The target is a TIR domain-containing protein from Myxococcota, and the binder is a 64-residue minibinder. The site mixes two kinds of chemistry at close quarters. Target residues E50, D75, R78 and R79 carry charge, while A82, W83, L105 and F107 offer nonpolar surface, and T85, S86, N88, G106, T108 and H109 add polar groups and exposed backbone. A binder has to cover the nonpolar parts without leaving the charges and hydrogen-bonding groups unanswered. Every structure and every change in binding described here is a computed prediction; nothing was measured.

Target: MSQSLFVSYVYEDKRFFDEVRAWATRGALGDVTVTGEAADVRQDGAAAIEAHLKPKIQGATAVLVLVGNDTHNHDWVRRELAWATSANKRVLAARLPGTTGALPLGFTHLHLLPFDPSSIRKVLGT

Starting design: NLSDRTLEDYLRAVDASPGNPEAYLRQFRRFAESARRNGDSEDLIQIGYEVLEAKLALARRAAQ

Folding the sequences together gives this model.
């Protein structure tokens, strides 16, 4: 069955989001459609951003946060994780290579997966 | 505004006490009351609510 994966990331980590999209395109994640927007580049007011993003996250099958050096400092990543958790979505976290940043406070219970398609696919169950 | 330290202090306390839904509910109310008395922005208050609601949802699911 096809699943949708919303990827939460900050703009400095965009190349890793592009890798996840490439994995999905070549079937490395199974039958998975990848979506996502950089959490820290939106120019609208907070209510408009929420109205745009929250339905996308609530409509996804799962959410993957890409954890780099500065991800935990971004309020919008924290909000996206909160929305996914409250909607009972599967929430995955992946450690970006060469980085040491923490998970956002409130979500330190998440297990940091290796950043590779087989580890992520295994948890998605696809 | 609500300092990052103040929000972080609340979130650290919530992270340290997983599986206590009643405490999360009380923290909801105290967080909002304190933040408003201090003149903190509604954006920070909203973030606190969203995180505490998520932690409560996790605690309730873990208790099932």

Two binder helices do the work in the starting model. On helix 1, E8, L11 and R12 lie against target L105, and D15 hydrogen-bonds to T108 and to the backbone of G106. On helix 3, I47, E50, V51, A54, K55, L58 and R61 run from the charged patch to target N88. Both chains have an E50, so each mention says which is meant. The starting design is the first incumbent.

## Variant 1: I47D and V51E

Problem: Binder I47 packs against target D75 and R79, and binder V51 against R78 and F107. Both sit on helix 3. Can acidic side chains do better beside those arginines?

Solution: The modelled interface deteriorates severely, and the incumbent stays. The model no longer settles on a trustworthy pose, so no new contacts can be read. A likely reason is that two nonpolar side chains are lost at once, with one of the new acids placed near the like-charged D75. The two changes are not separated.

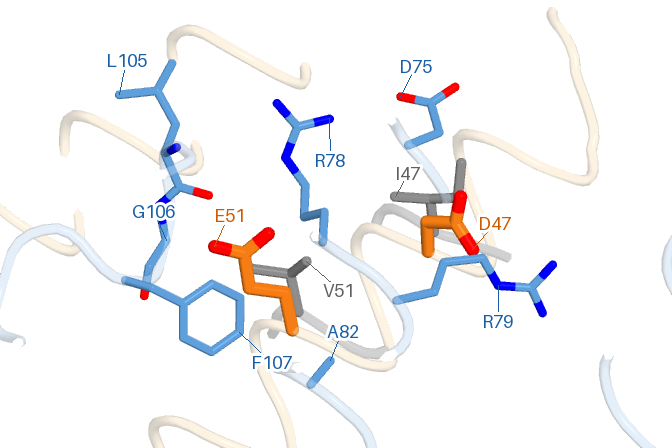
I47D and V51E near target D75, R78, R79 and F107, with the old side chains in gray, the new ones in orange and the target in blue. The close-ups each come from a single predicted structure, whose polar contacts are dashed; some don't hold up in repeat predictions, and the text doesn't count them.

## Variant 2: A32L

Problem: Binder A32 is on helix 2 and has no steady contact with the target. Does a larger nonpolar side chain there matter?

Solution: Predicted affinity increases, and A32L is carried forward. L32 has no steady target contact either, so the interface does not explain the gain. Leucine may help the binder's own packing, but the contacts cannot show that.

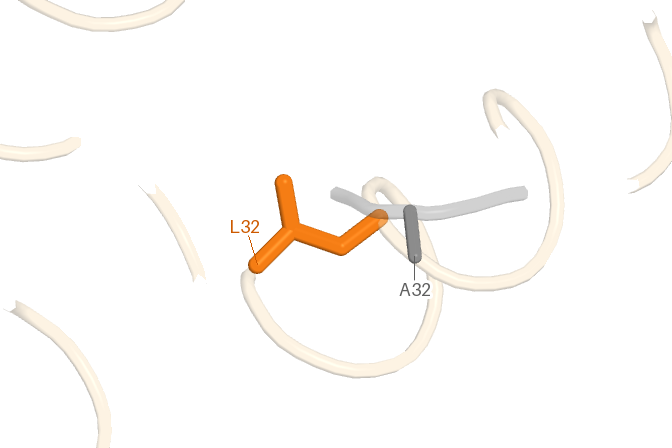
A32L on binder helix 2, with no target residue close enough to be drawn.

## Variant 3: R12E and E50L

Problem: Binder R12 rests on target L105. Binder E50 forms a salt bridge with target R79, and it hydrogen-bonds to and packs on W83, though it also sits near the like-charged target E50. What happens when R12 becomes acidic and E50 becomes nonpolar?

Solution: Predicted affinity decreases sharply, and neither change is kept. E12 still touches L105, and L50 still packs on R79 and W83, but the salt bridge and hydrogen bond are gone. Leucine has no charge to offer R79, which probably contributes. How much of the loss belongs to R12E is unknown.

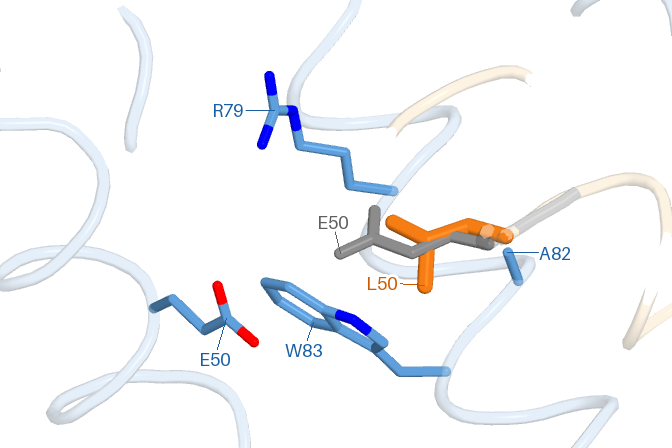
E50L beside target E50, R79, A82 and W83.

## Variant 4: D4R and Y10F

Problem: Binder D4 and Y10, both on helix 1, make no steady target contact. Can reversing the charge at position 4 and removing the tyrosine hydroxyl at position 10 add anything?

Solution: The modelled interface improves, and both changes join A32L in the incumbent. R4 now forms a salt bridge with target D75, although it also lies near the like-charged R78. F10 still has no steady contact. The new pairing of opposite charges is a plausible source of the gain, but Y10F came with it and may share the credit.

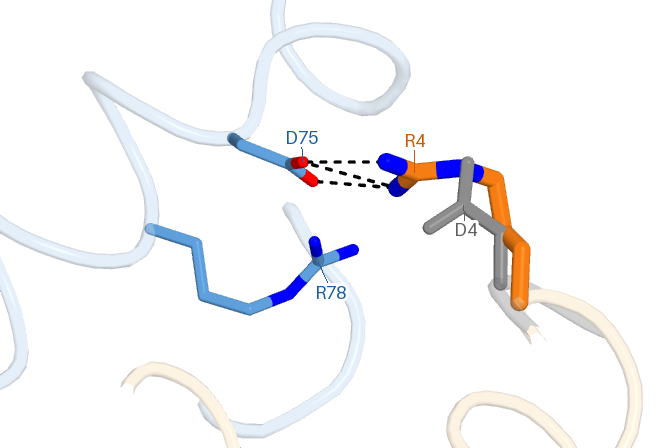
D4R beside target D75 and R78.

## Variant 5: L11Q and E53Q

Problem: In the new incumbent, binder L11 on helix 1 packs on target R78 and L105, and binder E53 on helix 3 packs on S86. Can glutamine serve at both positions?

Solution: No. Predicted affinity falls steeply, and the incumbent is unchanged. No dependable pose emerges, so the new contacts are unknown. Swapping leucine for a polar side chain beside L105 probably hurts, though E53Q could also contribute.

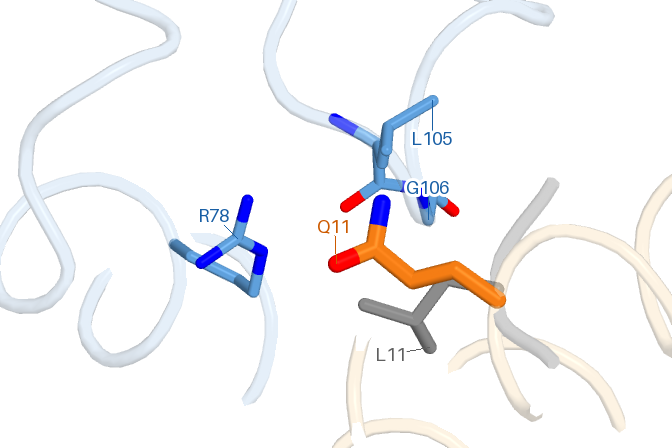
L11Q, laid onto the incumbent's pose, near target R78, L105 and G106.

## Variant 6: L11A and Q46E

Problem: Alanine keeps position 11 nonpolar but makes it much smaller than the leucine that packs on target R78 and L105. Meanwhile Q46, on helix 3, gives up its hydrogen bond to target E50 and becomes glutamate. Is nonpolar character at 11 enough?

Solution: The modelled interface deteriorates badly, and the incumbent stands. Again the prediction gives no pose to rely on. Alanine offers less surface, and E46 would bring a negative charge towards the acidic target E50; either could be responsible.

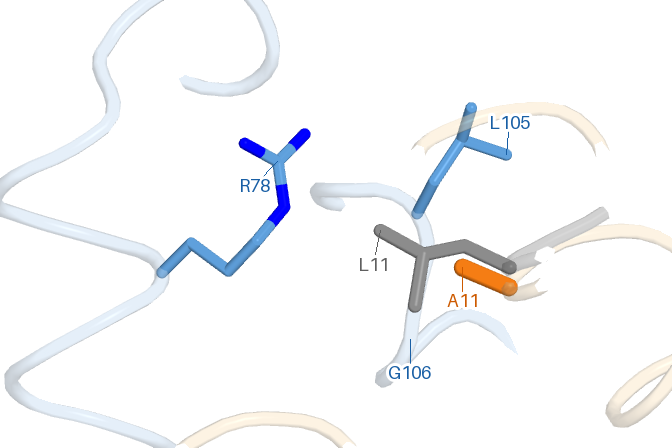
L11A, laid onto the incumbent's pose, near target R78, L105 and G106.

## Variant 7: D15N and A54K

Problem: Binder D15 packs on target G106 and T108, and its side chain hydrogen-bonds to T108 and to the backbone of G106. On helix 3, A54 packs on A82, T85 and F107, while its own backbone hydrogen-bonds to S86. Can an uncharged asparagine and a long, charged lysine replace them?

Solution: A large drop in predicted affinity follows, and both changes are dropped. The binding pose is too uncertain to interpret. Lysine is probably too bulky for a place filled by alanine, but the loss of charge at D15 could matter as well.

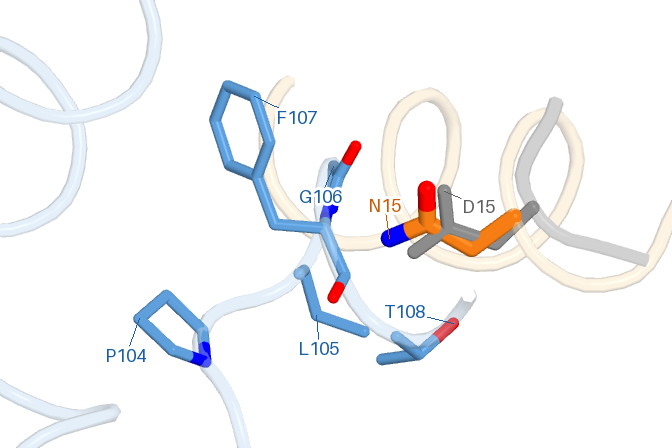
D15N, laid onto the incumbent's pose, near target L105, G106, F107 and T108.

## Variant 8: L11N and E50R

Problem: Here L11, which packs on target R78 and L105, becomes asparagine. Binder E50, with its salt bridge to R79 and its contacts to W83, becomes arginine. Might a positive charge suit the nearby target E50?

Solution: The modelled interface worsens greatly, and the incumbent remains. With no reliable pose, any attraction to target E50 goes unseen. Arginine does put like charge near R79, a likely penalty, while L11N removes nonpolar surface. The pair cannot be untangled.

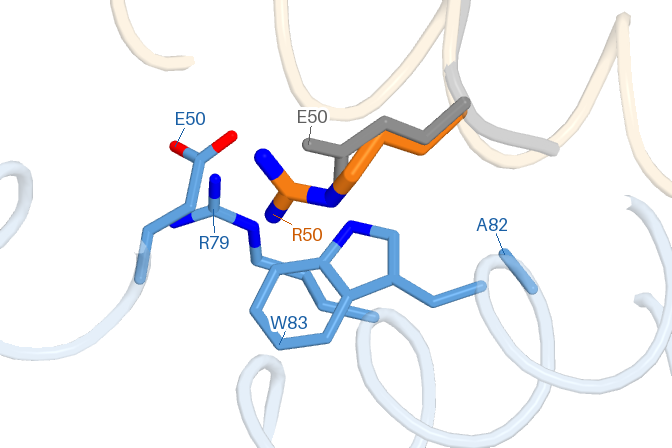
E50R, laid onto the incumbent's pose, near target E50, R79, A82 and W83.

## Variant 9: L58Q

Problem: Binder L58, on helix 3, packs on target T85. With a polar neighbour like that, is glutamine a fair exchange?

Solution: Predicted affinity decreases by a wide margin, and L58 is retained. The model finds no convincing pose. Losing nonpolar character may be the cause, but the single contact with T85 hardly accounts for so large an effect.

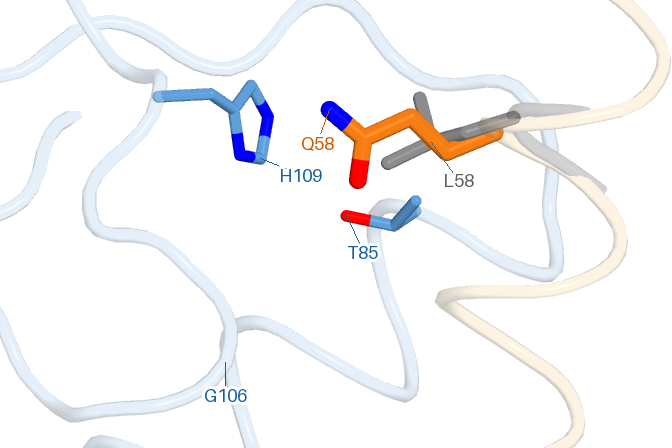
L58Q, laid onto the incumbent's pose, near target T85, G106 and H109.

## Variant 10: D15P

Problem: D15 makes hydrogen bonds to target T108 and to the G106 backbone from within helix 1. What does proline do there, as the only change?

Solution: The modelled interface deteriorates heavily, and D15 stays. No steady pose survives. Proline cannot supply the aspartate's side-chain hydrogen bonds and tends to disrupt helices, so it is probably unsuitable on both counts. This time the loss belongs to position 15 alone.

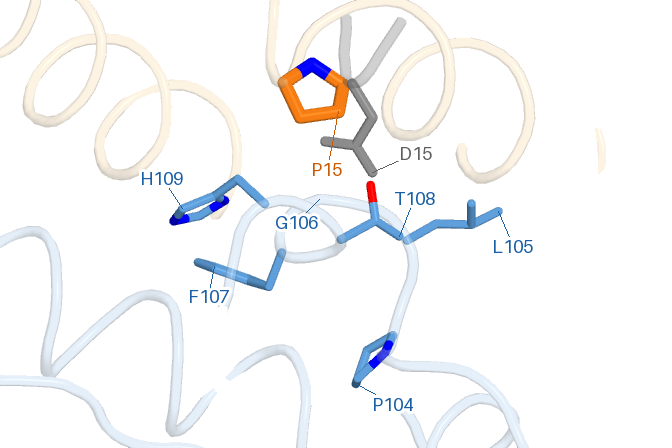
D15P, laid onto the incumbent's pose, near target G106, T108 and H109.

## Variant 11: E50D and L58Q

Problem: Aspartate keeps the negative charge of binder E50 on a shorter side chain. E50 pairs with target R79 and hydrogen-bonds to W83, packing on both. L58, which packs on T85, becomes glutamine in the same variant. Is the charge alone sufficient?

Solution: Predicted affinity drops far below the incumbent's, so neither change is adopted. D50 keeps the salt bridge and the hydrogen bond but loses the packing on R79 and W83, as its smaller size would suggest. Q58 still packs on T85, while the hydrogen bond from binder Q46 to target E50 disappears. The share of each change remains open.

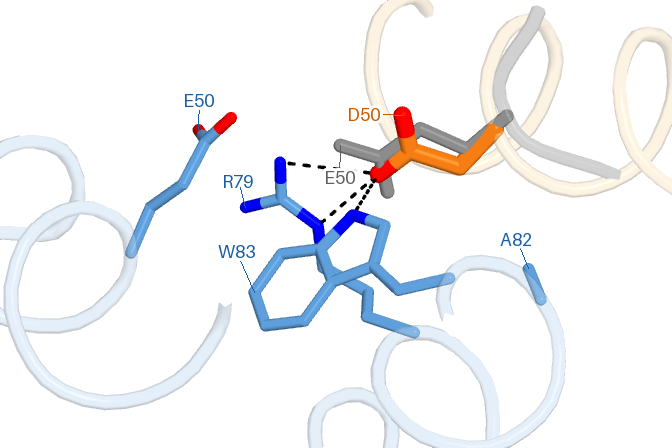
E50D beside target E50, R79, A82 and W83.

## Variant 12: D15Y

Problem: Tyrosine can form hydrogen bonds and brings an aromatic ring. Can it replace D15, which bonds to target T108 and the G106 backbone?

Solution: The modelled interface declines severely, and the incumbent holds. No pose can be trusted. Tyrosine is much larger than aspartate and carries no negative charge, so poor fit is a reasonable inference.

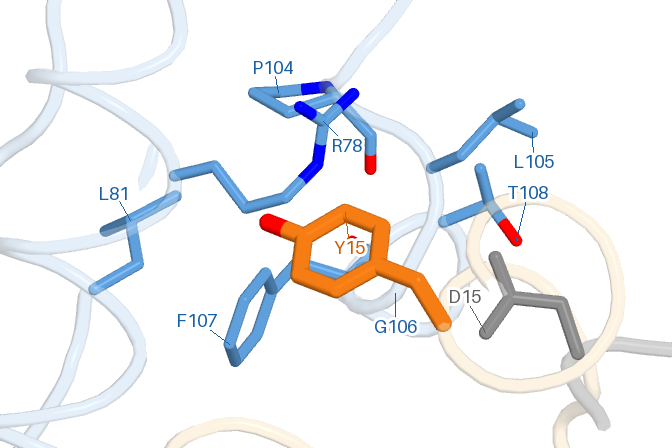
D15Y, laid onto the incumbent's pose, near target L105, G106, F107 and T108.

## Variant 13: D15G and Q46R

Problem: Glycine strips position 15 of the side chain that reaches target G106 and T108. Q46, which hydrogen-bonds to target E50, becomes arginine, whose charge is opposite to that of E50. Can the second change pay for the first?

Solution: Apparently not: predicted affinity decreases greatly, and both changes are discarded. The pose is not dependable, so whether R46 reaches target E50 is unknown. Losing the D15 side-chain hydrogen bonds is the likelier cause, but Q46R is not cleared.

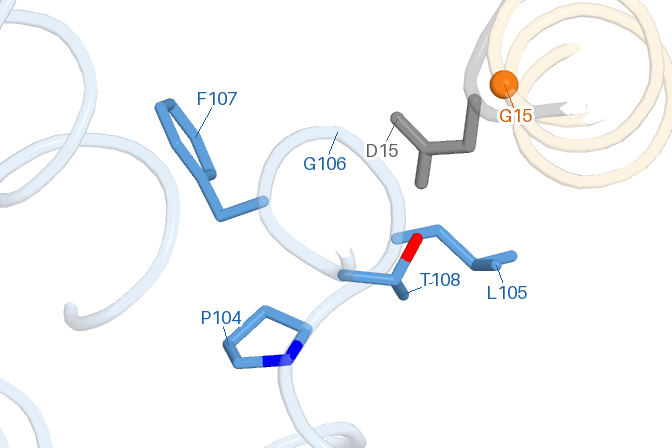
D15G, laid onto the incumbent's pose, near target L105, G106 and T108.

## Variant 14: E8Q

Problem: Binder E8, on helix 1, packs on target L105. Glutamine is nearly the same size but neutral. Does the charge matter?

Solution: The modelled interface deteriorates markedly, and E8 is kept. Q8 still packs on L105, yet the whole pose shifts. D15 gains contacts with H109 and L11 gains one with G106, but L11 leaves R78 and R4 loses its salt bridge with D75. That lost pairing may explain part of the result; why removing the charge at E8 moves the binder is not clear from the contacts.

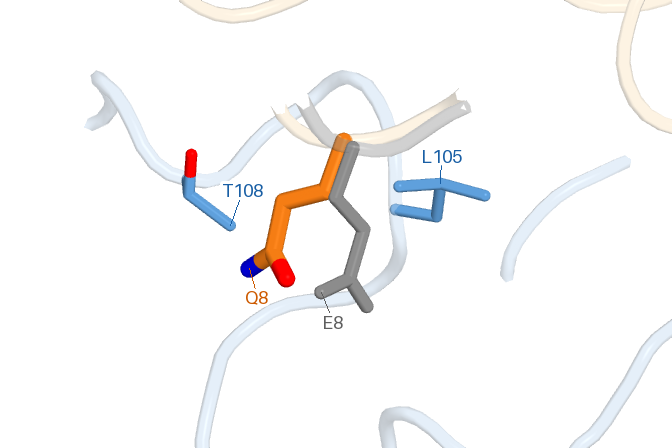
E8Q near target L105 and T108, with the old binder laid onto the new pose.

## Variant 15: E50Q

Problem: Glutamine matches binder E50 in size and can still hydrogen-bond, but it is neutral. Is that enough beside target R79 and W83?

Solution: Predicted affinity falls sharply, and the incumbent keeps E50. No reliable pose is found. As this is the only change, the loss can be assigned to position 50, and the missing charge opposite R79 is the likely reason.

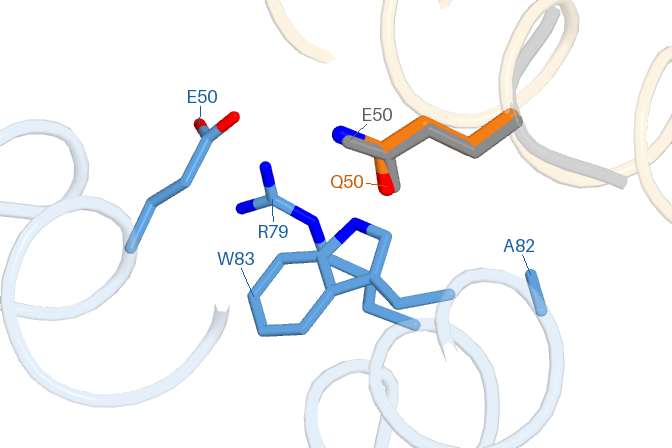
E50Q, laid onto the incumbent's pose, near target E50, R79, A82 and W83.

## Variant 16: D40V and L58Q

Problem: Binder D40 lies in a loop without steady target contact, and L58 packs on target T85. Glutamine at 58 returns, now alongside valine at 40. Does the company change the answer?

Solution: It does. The modelled interface improves, and both changes are carried forward. Q58 packs on T85 as L58 did, and V40 has no steady target contact. Binder E50 no longer packs on R79, and A54 no longer packs on F107, so the contacts do not explain the gain. D40V seems to make L58Q tolerable, by a route the interface does not reveal.

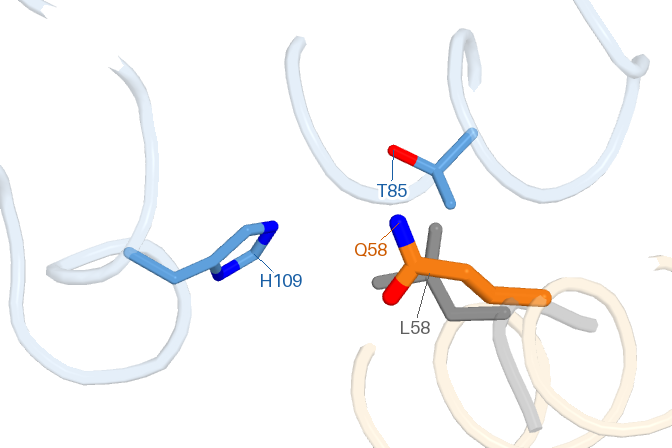
L58Q beside target T85 and H109.

The overall best is therefore this design, which carries D4R, Y10F, A32L, D40V and L58Q. Its predicted affinity is far above that of the starting design, and its modelled interface is confident.

Final design: NLSRRTLEDFLRAVDASPGNPEAYLRQFRRFLESARRNGVSEDLIQIGYEVLEAKLAQARRAAQ

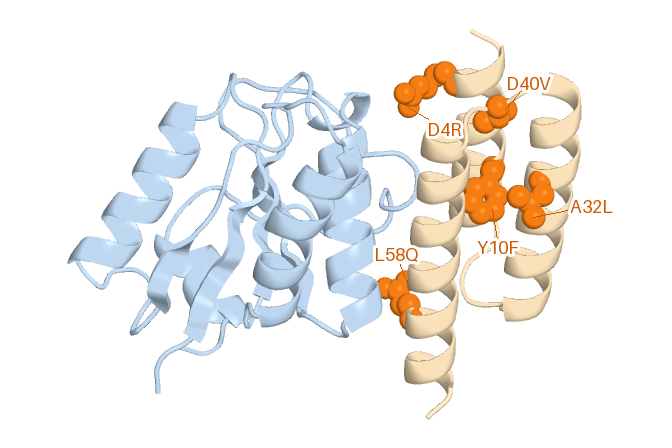
The whole final complex, with the target in pale blue, the binder in pale orange and the changed side chains as orange spheres.

## What this target wants from a binder

The predictions favor a negative charge of the right length at binder position 50, facing target R79 and W83. Glutamine alone fails there, and leucine, arginine and aspartate all fail in company. Position 15 favors aspartate, which bonds to T108 and the G106 backbone: proline and tyrosine each fail alone, asparagine and glycine in pairs. Position 8 favors glutamate, for reasons the contacts leave unclear.

Nonpolar side chains appear to suit positions 11, 47 and 51, with a large one at 11 beside L105, and a small one seems to suit 54. These lessons are less certain, since every test there came with another change. An arginine at position 4 can pair with D75, though its gain is shared with Y10F. K55 and R61, which bond to the backbones of G106 and T85, were never varied.

What to avoid, on these predictions, is neutralizing the acids at 8, 15 and 50, or placing acids together at 47 and 51. Position 58 calls for caution: glutamine fails alone but is accepted with D40V. Changes away from the interface, such as A32L, can also matter, so a contact map is not a complete guide.